Interviewer: The target is a mycothiol maleylpyruvate isomerase-like protein from Micromonosporaceae: MPAEDFRAAVQRLLAQVGHWETGRWSALATGTPGTRGDLVHALVQRLADLAADAESRPRRPVPREPDTTLPDQLRVMTGDLLAADAPTAALDRATADILDTRRHL

The starting minibinder is: MLEKVLKKLKEKFVWVFYGKRENKYGPYTQIIVHDEDNNRYVLYMDEDDNLEFEDIEAEKEILKVL

Predicted structure:
């Protein structure tokens, strides 16, 4: 079930990063350029784009807030994607993006 | 009341982010909104559904929406 797999991936990511303080976010990502915060912000942007597409709305840049806000942004964007009744392909892509991001944290 | 406030904010603002925080007085929710021009406004909601605004511009703009 794509939505169940997506929810599970979201919960695992949030469990991993939901308590991180600024210093953990500022550390470099593993095996890819940029900080962990940069990587998760890019994930938030991809989730926002998928949600916008599912809602037939324009894609817009997600504002960069302090990195400790990233779990909140993740909760909002993943919730929007589920609420939009996104197609299976979008949920599968979102799930893959979450898992790929986690490999580099 | 949080859901009602969030619904109204989502009708006006392009981005509505929120999360639980805690201070010495207890838990509260921080809500951050951005409009089409990327103007940023912040408000807070405590356990008793009282609203507090980060500054006077946030109060002015958000109260237009309720």
């Amino acid at each position: 079930m794509p939505a169940e797999d997506f929810r599970a991936a979201v919960q695992r990511l949030l469990a991993q990063v939901g308590h991180w303080e600024t210093g953990r976010w500022s550390a470099l990502a593993t095996g890819t350029p940029g900080t962990r915060g940069d990587l998760v912000h890019a994930l938030v942007q991809r989730l926002a784009d998928l949600a916008a597409d599912a809602e037939s709305r324009p894609r817009r840049p997600v504002p960069r807030e302090p990195d400790t806000t990233l779990p909140d942004q993740l909760r909002v964007m993943t919730g929007d994607l589920l609420a939009a009744d996104a197609p299976t392909a979008a949920l599968d892509r979102a799930t893959a993006d979450i898992l790929d991001t986690r490999r580099h944290l | 009341m949080l859901e009602k406030v969030l619904k109204k904010l989502k009708e006006k603002f392009v981005w509505v982010f929120y999360g639980k925080r805690e201070n010495k007085y207890g838990p509260y929710t921080q809500i951050i909104v951005h409009d089409e021009d990327n103007n940023r406004y912040v408000l807070y909601m405590d356990e008793d559904d009282n609203l507090e605004f980060e500054d006077i511009e946030a109060e002015k703009e958000i109260l237009k929406v309720l």

Where do they meet?

Designer: The binder's strands lie against a target loop, Arg60 to Glu65, and a helical surface including Asp72, Gln73 and Val76. The binder's Trp15 nestles against the target's Ala48, Met77 and Arg60 through Pro63, hydrogen-bonding to the Pro61 backbone. All structures and outcomes here are computed, not measured.

Interviewer: The first step puts phenylalanine in place of Val16 and valine in place of Asn38. Would that impair recognition?

Designer: Yes, predicted recognition falls below the reference, our best design so far. Both positions still only graze the target, at Val76 and Pro63 respectively. The binder's Lys10 gains a salt bridge to the target's Asp80, but its Phe17 loses Pro63. Neither edit can be singled out.

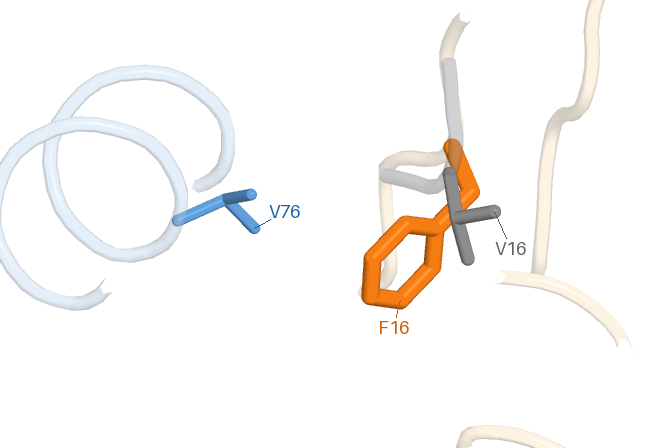
Phenylalanine in place of Val16 near the target's Val76, with the old side chain gray, the new orange and target residues blue. Throughout, dashed lines are the polar contacts of just the one model drawn; some don't hold up in repeat predictions, and the text doesn't count them.

Interviewer: Is a variant with alanine in place of Gly19 and lysine in place of Arg21 worse than the reference?

Designer: Yes, far worse in the prediction, with no reliable bound arrangement. In the reference, Gly19 brushes the target's Asp72 and Arg21 forms a salt bridge with it. Either edit might disturb that spot.

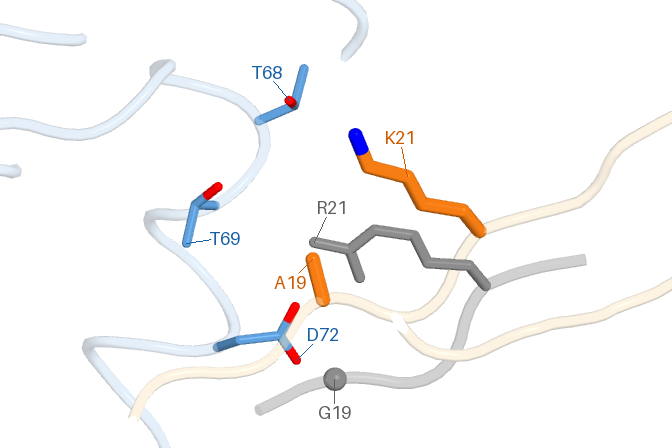
Alanine in place of Gly19 and lysine in place of Arg21, with the target's Thr68, Thr69 and Asp72.

Interviewer: Will tyrosine in place of Val16 let the binder engage more strongly?

Designer: No, less strongly, as modelled. Tyrosine rests against the target's Val76, which valine hardly reaches, so contacts don't explain the drop. Both variants with a ring here fare worse, so bulk may be unwelcome.

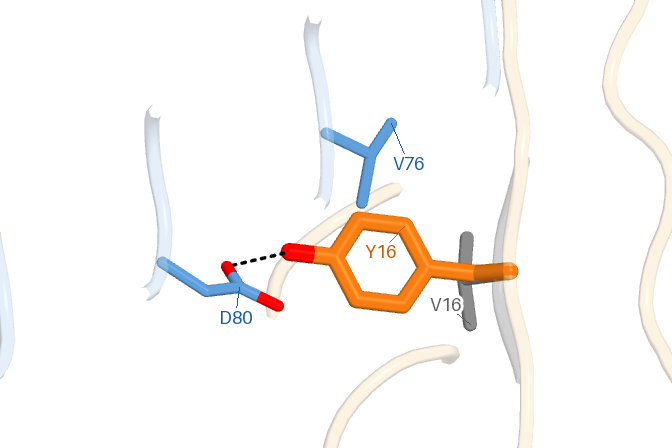
Tyrosine in place of Val16, with the target's Val76 and Asp80.

Interviewer: I'm considering ordering tryptophan in place of Tyr18. Better or worse?

Designer: Better; predicted binding improves, and this becomes the reference. Tyrosine leans on the target's Val76, whereas tryptophan lies against Arg75 and adds a backbone hydrogen bond with it. A broad indole ring suits arginine's long side chain, which plausibly helps.

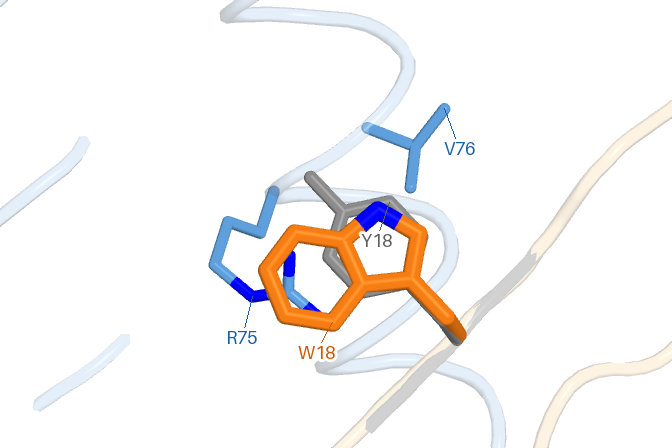
Tryptophan in place of Tyr18, with the target's Arg75 and Val76.

Interviewer: Where does glutamate in place of Lys12 land?

Designer: On par in the prediction, so the reference stays. Neither side chain at this helix position keeps contact with the target, probably why reversing the charge matters little.

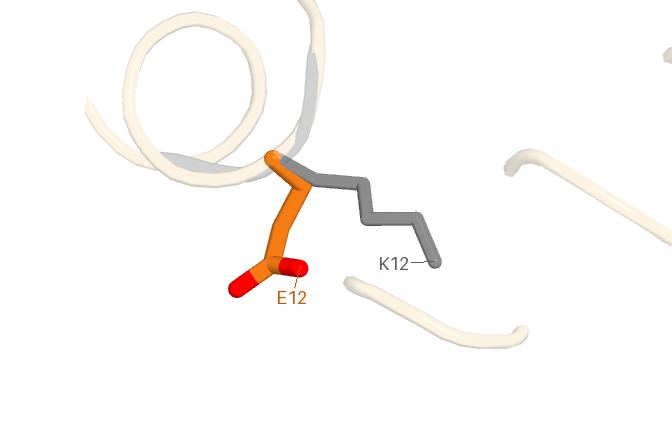
Glutamate in place of Lys12, with no target residue close enough to draw.

Interviewer: Isoleucine in place of Phe17 would impair recognition. True?

Designer: Not true; computed recognition holds steady. Phenylalanine touches the target's Val62, Pro63, Gln73 and Val76. Isoleucine keeps the last two and trades the loop for Asp72, apparently an even exchange. Phenylalanine stays.

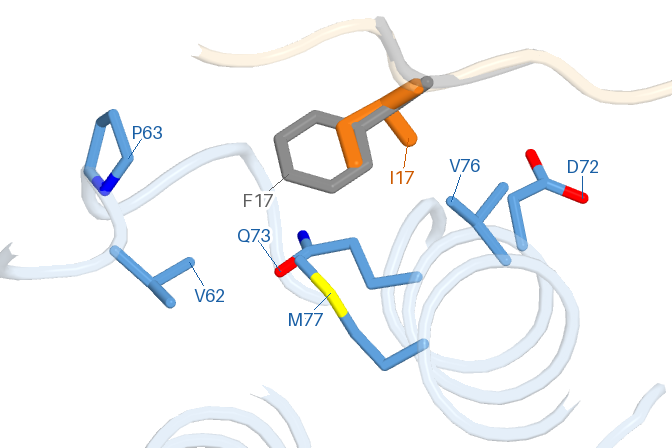
Isoleucine in place of Phe17, with the target's Val62, Pro63, Asp72, Gln73 and Val76.

Interviewer: Is the variant with alanine in place of Leu43 a worse binder?

Designer: No, it is predicted to be equivalent, and the reference is unchanged. Neither residue, on the third strand, has a lasting target contact.

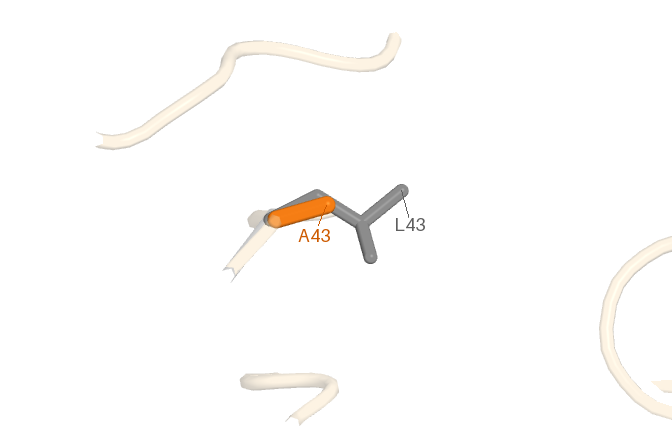
Alanine in place of Leu43, with no target residue near enough to show.

Interviewer: Will histidine in place of Gly19 strengthen engagement?

Designer: No, modelled engagement is far weaker. Glycine just skims the target's Asp72 and Arg75; histidine reaches Pro66, Thr68 and Thr69, hydrogen-bonding to Thr68. The binder shifts: its Phe17 gains the target's Glu65 and its Trp18 gains Asp72, but Trp15 loses Ala48, Phe17 loses Val76, and Arg21 loses its salt bridge. The new contacts seemingly cannot repay that displacement.

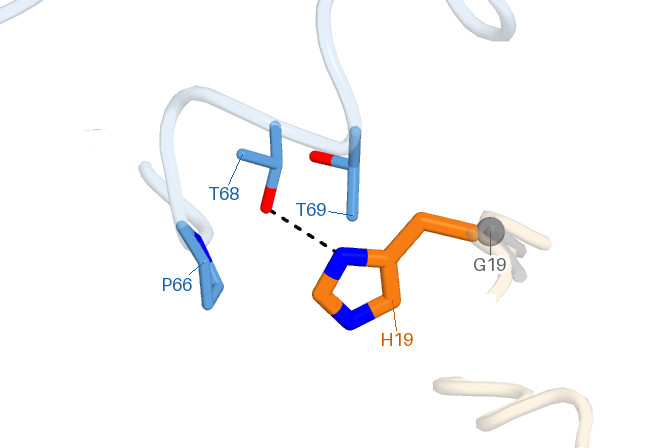
Histidine in place of Gly19, the old binder laid onto the new pose, with the target's Pro66, Thr68 and Thr69.

Interviewer: If I order threonine in place of Phe17, should I expect better or worse binding?

Designer: Neither; expect about the same. Threonine touches only the target's Asp72 and Gln73, giving up Val62, Pro63 and Val76. The ring seems dispensable, though it remains in the reference.

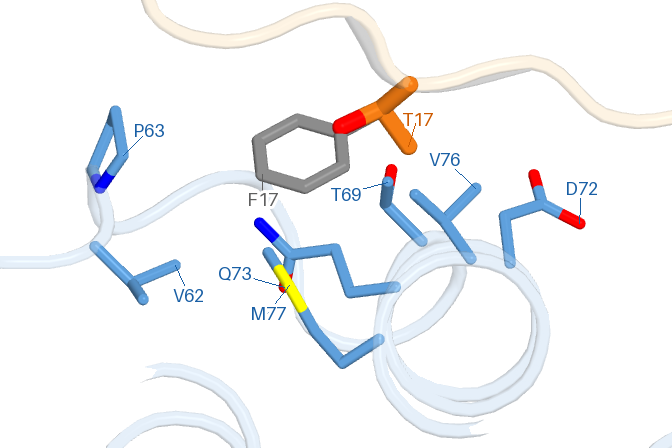
Threonine in place of Phe17, with target residues including Pro63, Asp72, Gln73 and Val76.

Interviewer: Where does tyrosine in place of His34 land?

Designer: Above the reference in the prediction, so it carries forward. Like histidine, tyrosine sits on the target's Pro63 and hydrogen-bonds to Glu65, but it also packs against Glu65, perhaps thanks to its longer reach. Elsewhere, the binder's Lys10 gains a salt bridge to the target's Asp80, while Phe17 leaves Val62 and Arg40 loses its packing on Glu65 but keeps their salt bridge.

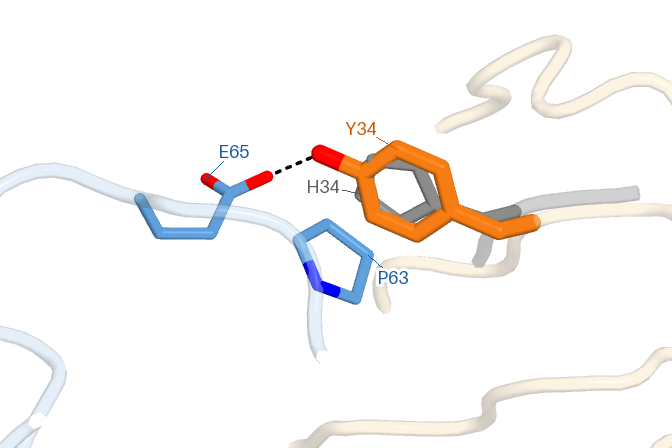
Tyrosine in place of His34, with the target's Pro63 and Glu65.

Interviewer: Would arginine in place of Lys10 impair recognition?

Designer: No, predicted recognition is level. Both form a salt bridge with the target's Asp80, so either positive side chain seems to serve. Lysine stays.

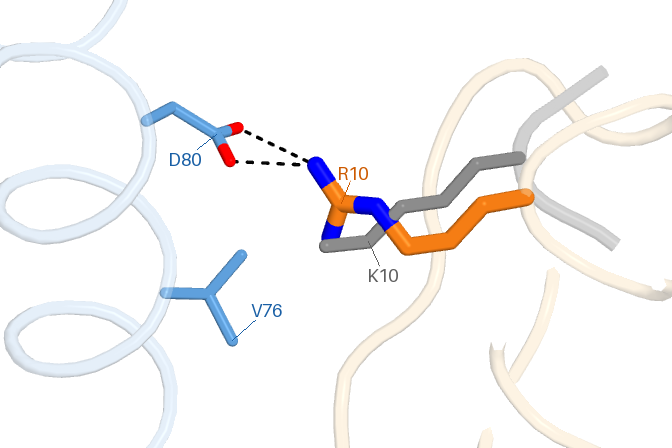
Arginine in place of Lys10, with the target's Val76 and Asp80.

Interviewer: Is the binder worse with phenylalanine in place of both Arg21 and Ile32?

Designer: Yes, far worse as computed, and the model cannot place it with confidence. Phenylalanine cannot replace Arg21's charge pairing with the target's Asp72, and it might crowd Glu65, where Ile32 rests. This step cannot separate the two.

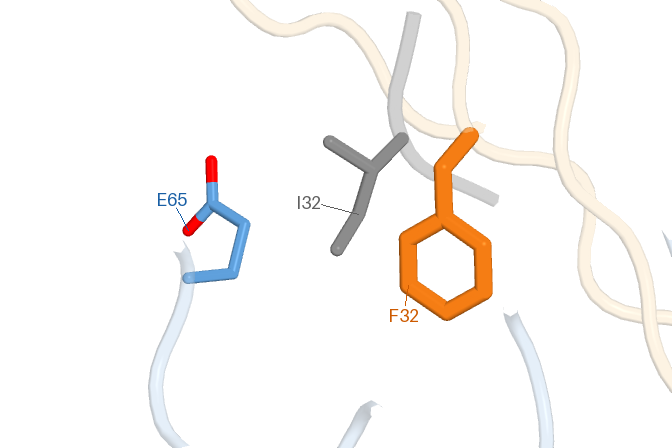
Phenylalanine in place of Ile32, with the target's Glu65.

Interviewer: Will histidine in place of Arg40 make it engage more strongly?

Designer: No, much less strongly in the prediction. Arginine's salt bridge to the target's Glu65 disappears, and histidine, shorter and mostly neutral, holds no contact. The binder's Ile32 also loses Glu65, and its Phe17 swaps Pro63 for Val62. That suggests the bridge anchors this loop.

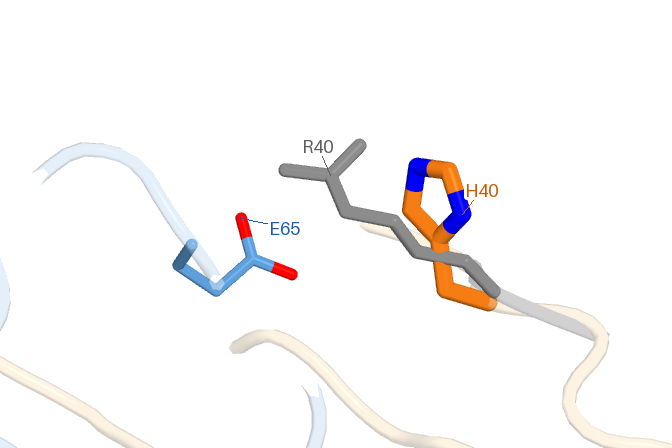
Histidine in place of Arg40, with the target's Glu65.

Interviewer: Suppose I order serine in place of Gly19. Better or worse?

Designer: Worse; predicted binding drops sharply. Serine presses on the target's Asp72, which glycine only brushes, and the binder's Arg21 loses its salt bridge there, as with histidine. Even a small side chain appears to get in the way.

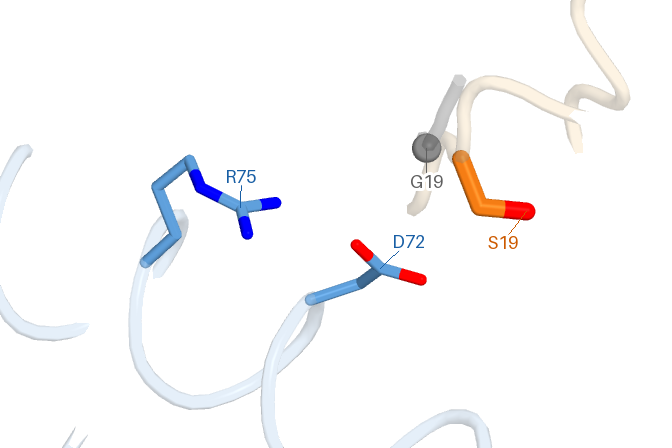
Serine in place of Gly19, with the target's Asp72 and Arg75.

Interviewer: Where do asparagine in place of Lys10 and leucine in place of Tyr34 land together?

Designer: Far below the reference, as modelled. Asparagine loses the bridge to the target's Asp80. Leucine keeps Pro63 but, lacking a polar group, drops the hydrogen bond to Glu65, and the packing there goes too. The binder's Phe17 gains the target's Met77. Either acidic partner could be the costly loss.

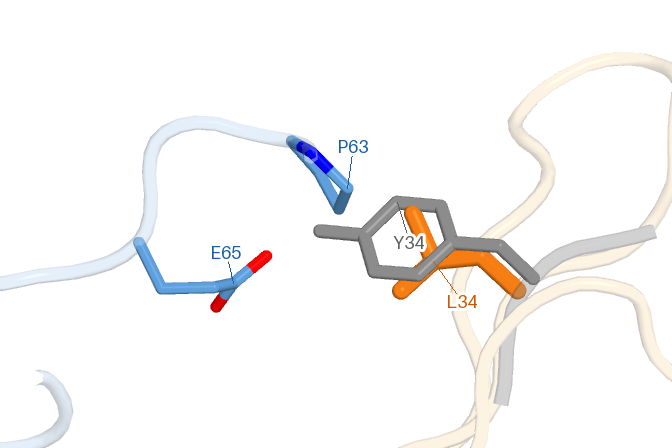
Leucine in place of Tyr34, with the target's Pro63 and Glu65.

Interviewer: Lysine in place of Gln30, with alanine in place of Leu43, would impair recognition. True?

Designer: Not true; predicted recognition improves, and both edits enter the reference. Neither position steadily touches the target before or after, so contacts offer no explanation. The alanine alone is neutral in an earlier step, which points tentatively to the lysine or the combination.

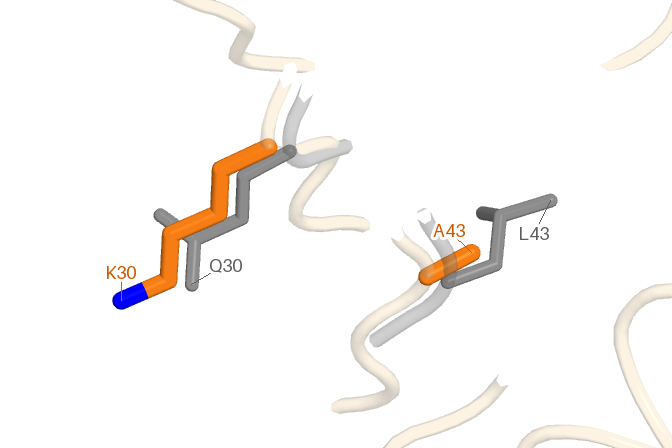
Lysine in place of Gln30 and alanine in place of Leu43, with no target residue close enough to draw.

Interviewer: Is the variant with aspartate in place of Tyr25 worse?

Designer: No, it is computed to be equivalent, so tyrosine stays. This binder loop position makes no sustained target contact with either residue.

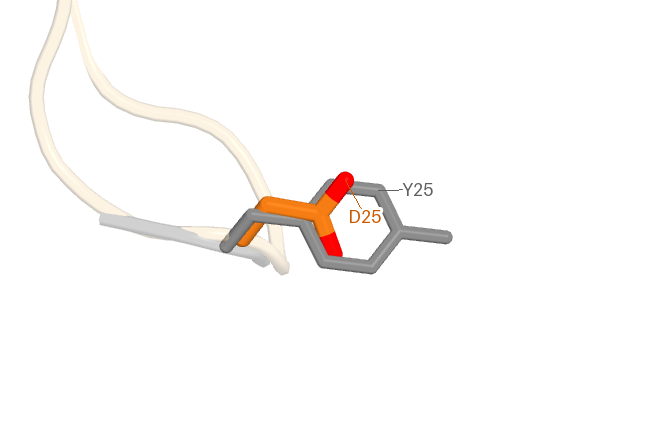
Aspartate in place of Tyr25, with no target residue near enough to show.

Interviewer: Which design is best overall?

Designer: The one carrying Trp18, Lys30, Tyr34 and Ala43, predicted to bind far better than the start, with a confidently modelled interface: MLEKVLKKLKEKFVWVFWGKRENKYGPYTKIIVYDEDNNRYVAYMDEDDNLEFEDIEAEKEILKVL

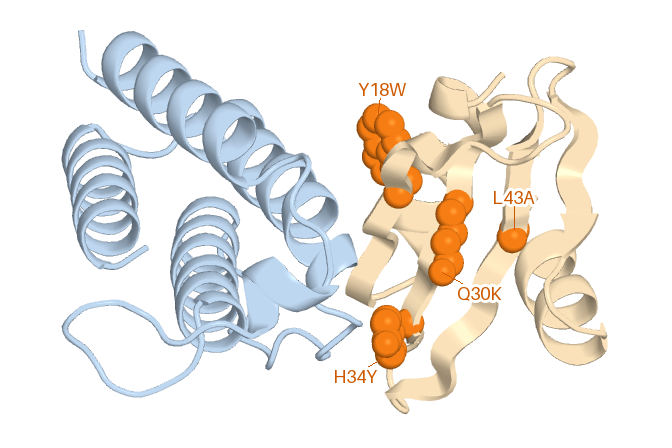
The final complex, target pale blue and binder pale orange, with side chains that differ from the start as orange spheres.

Interviewer: So what does this target want from a binder?

Designer: The predictions favor positive side chains facing its acidic residues: Arg40 for the target's Glu65, Arg21 for Asp72, and lysine or arginine at position 10 for Asp80. The evidence is clearest for Arg40, since Arg21 and Lys10 lose their charge only in paired edits.

They also favor binder aromatics: Trp18 against the target's Arg75, and Tyr34 covering Pro63 while hydrogen-bonding to Glu65, which the binder's Ile32 also touches. Trp15 makes broad contact with the target's loop, though no step tests it. Binder position 17 accepts smaller residues, and positions 12, 25 and 43 tolerate the edits tried.

The predictions favor keeping glycine at position 19, where every side chain tried accompanies a large drop, and avoiding aromatic bulk at 16 or any edit that sacrifices the salt bridges to Glu65 and Asp72.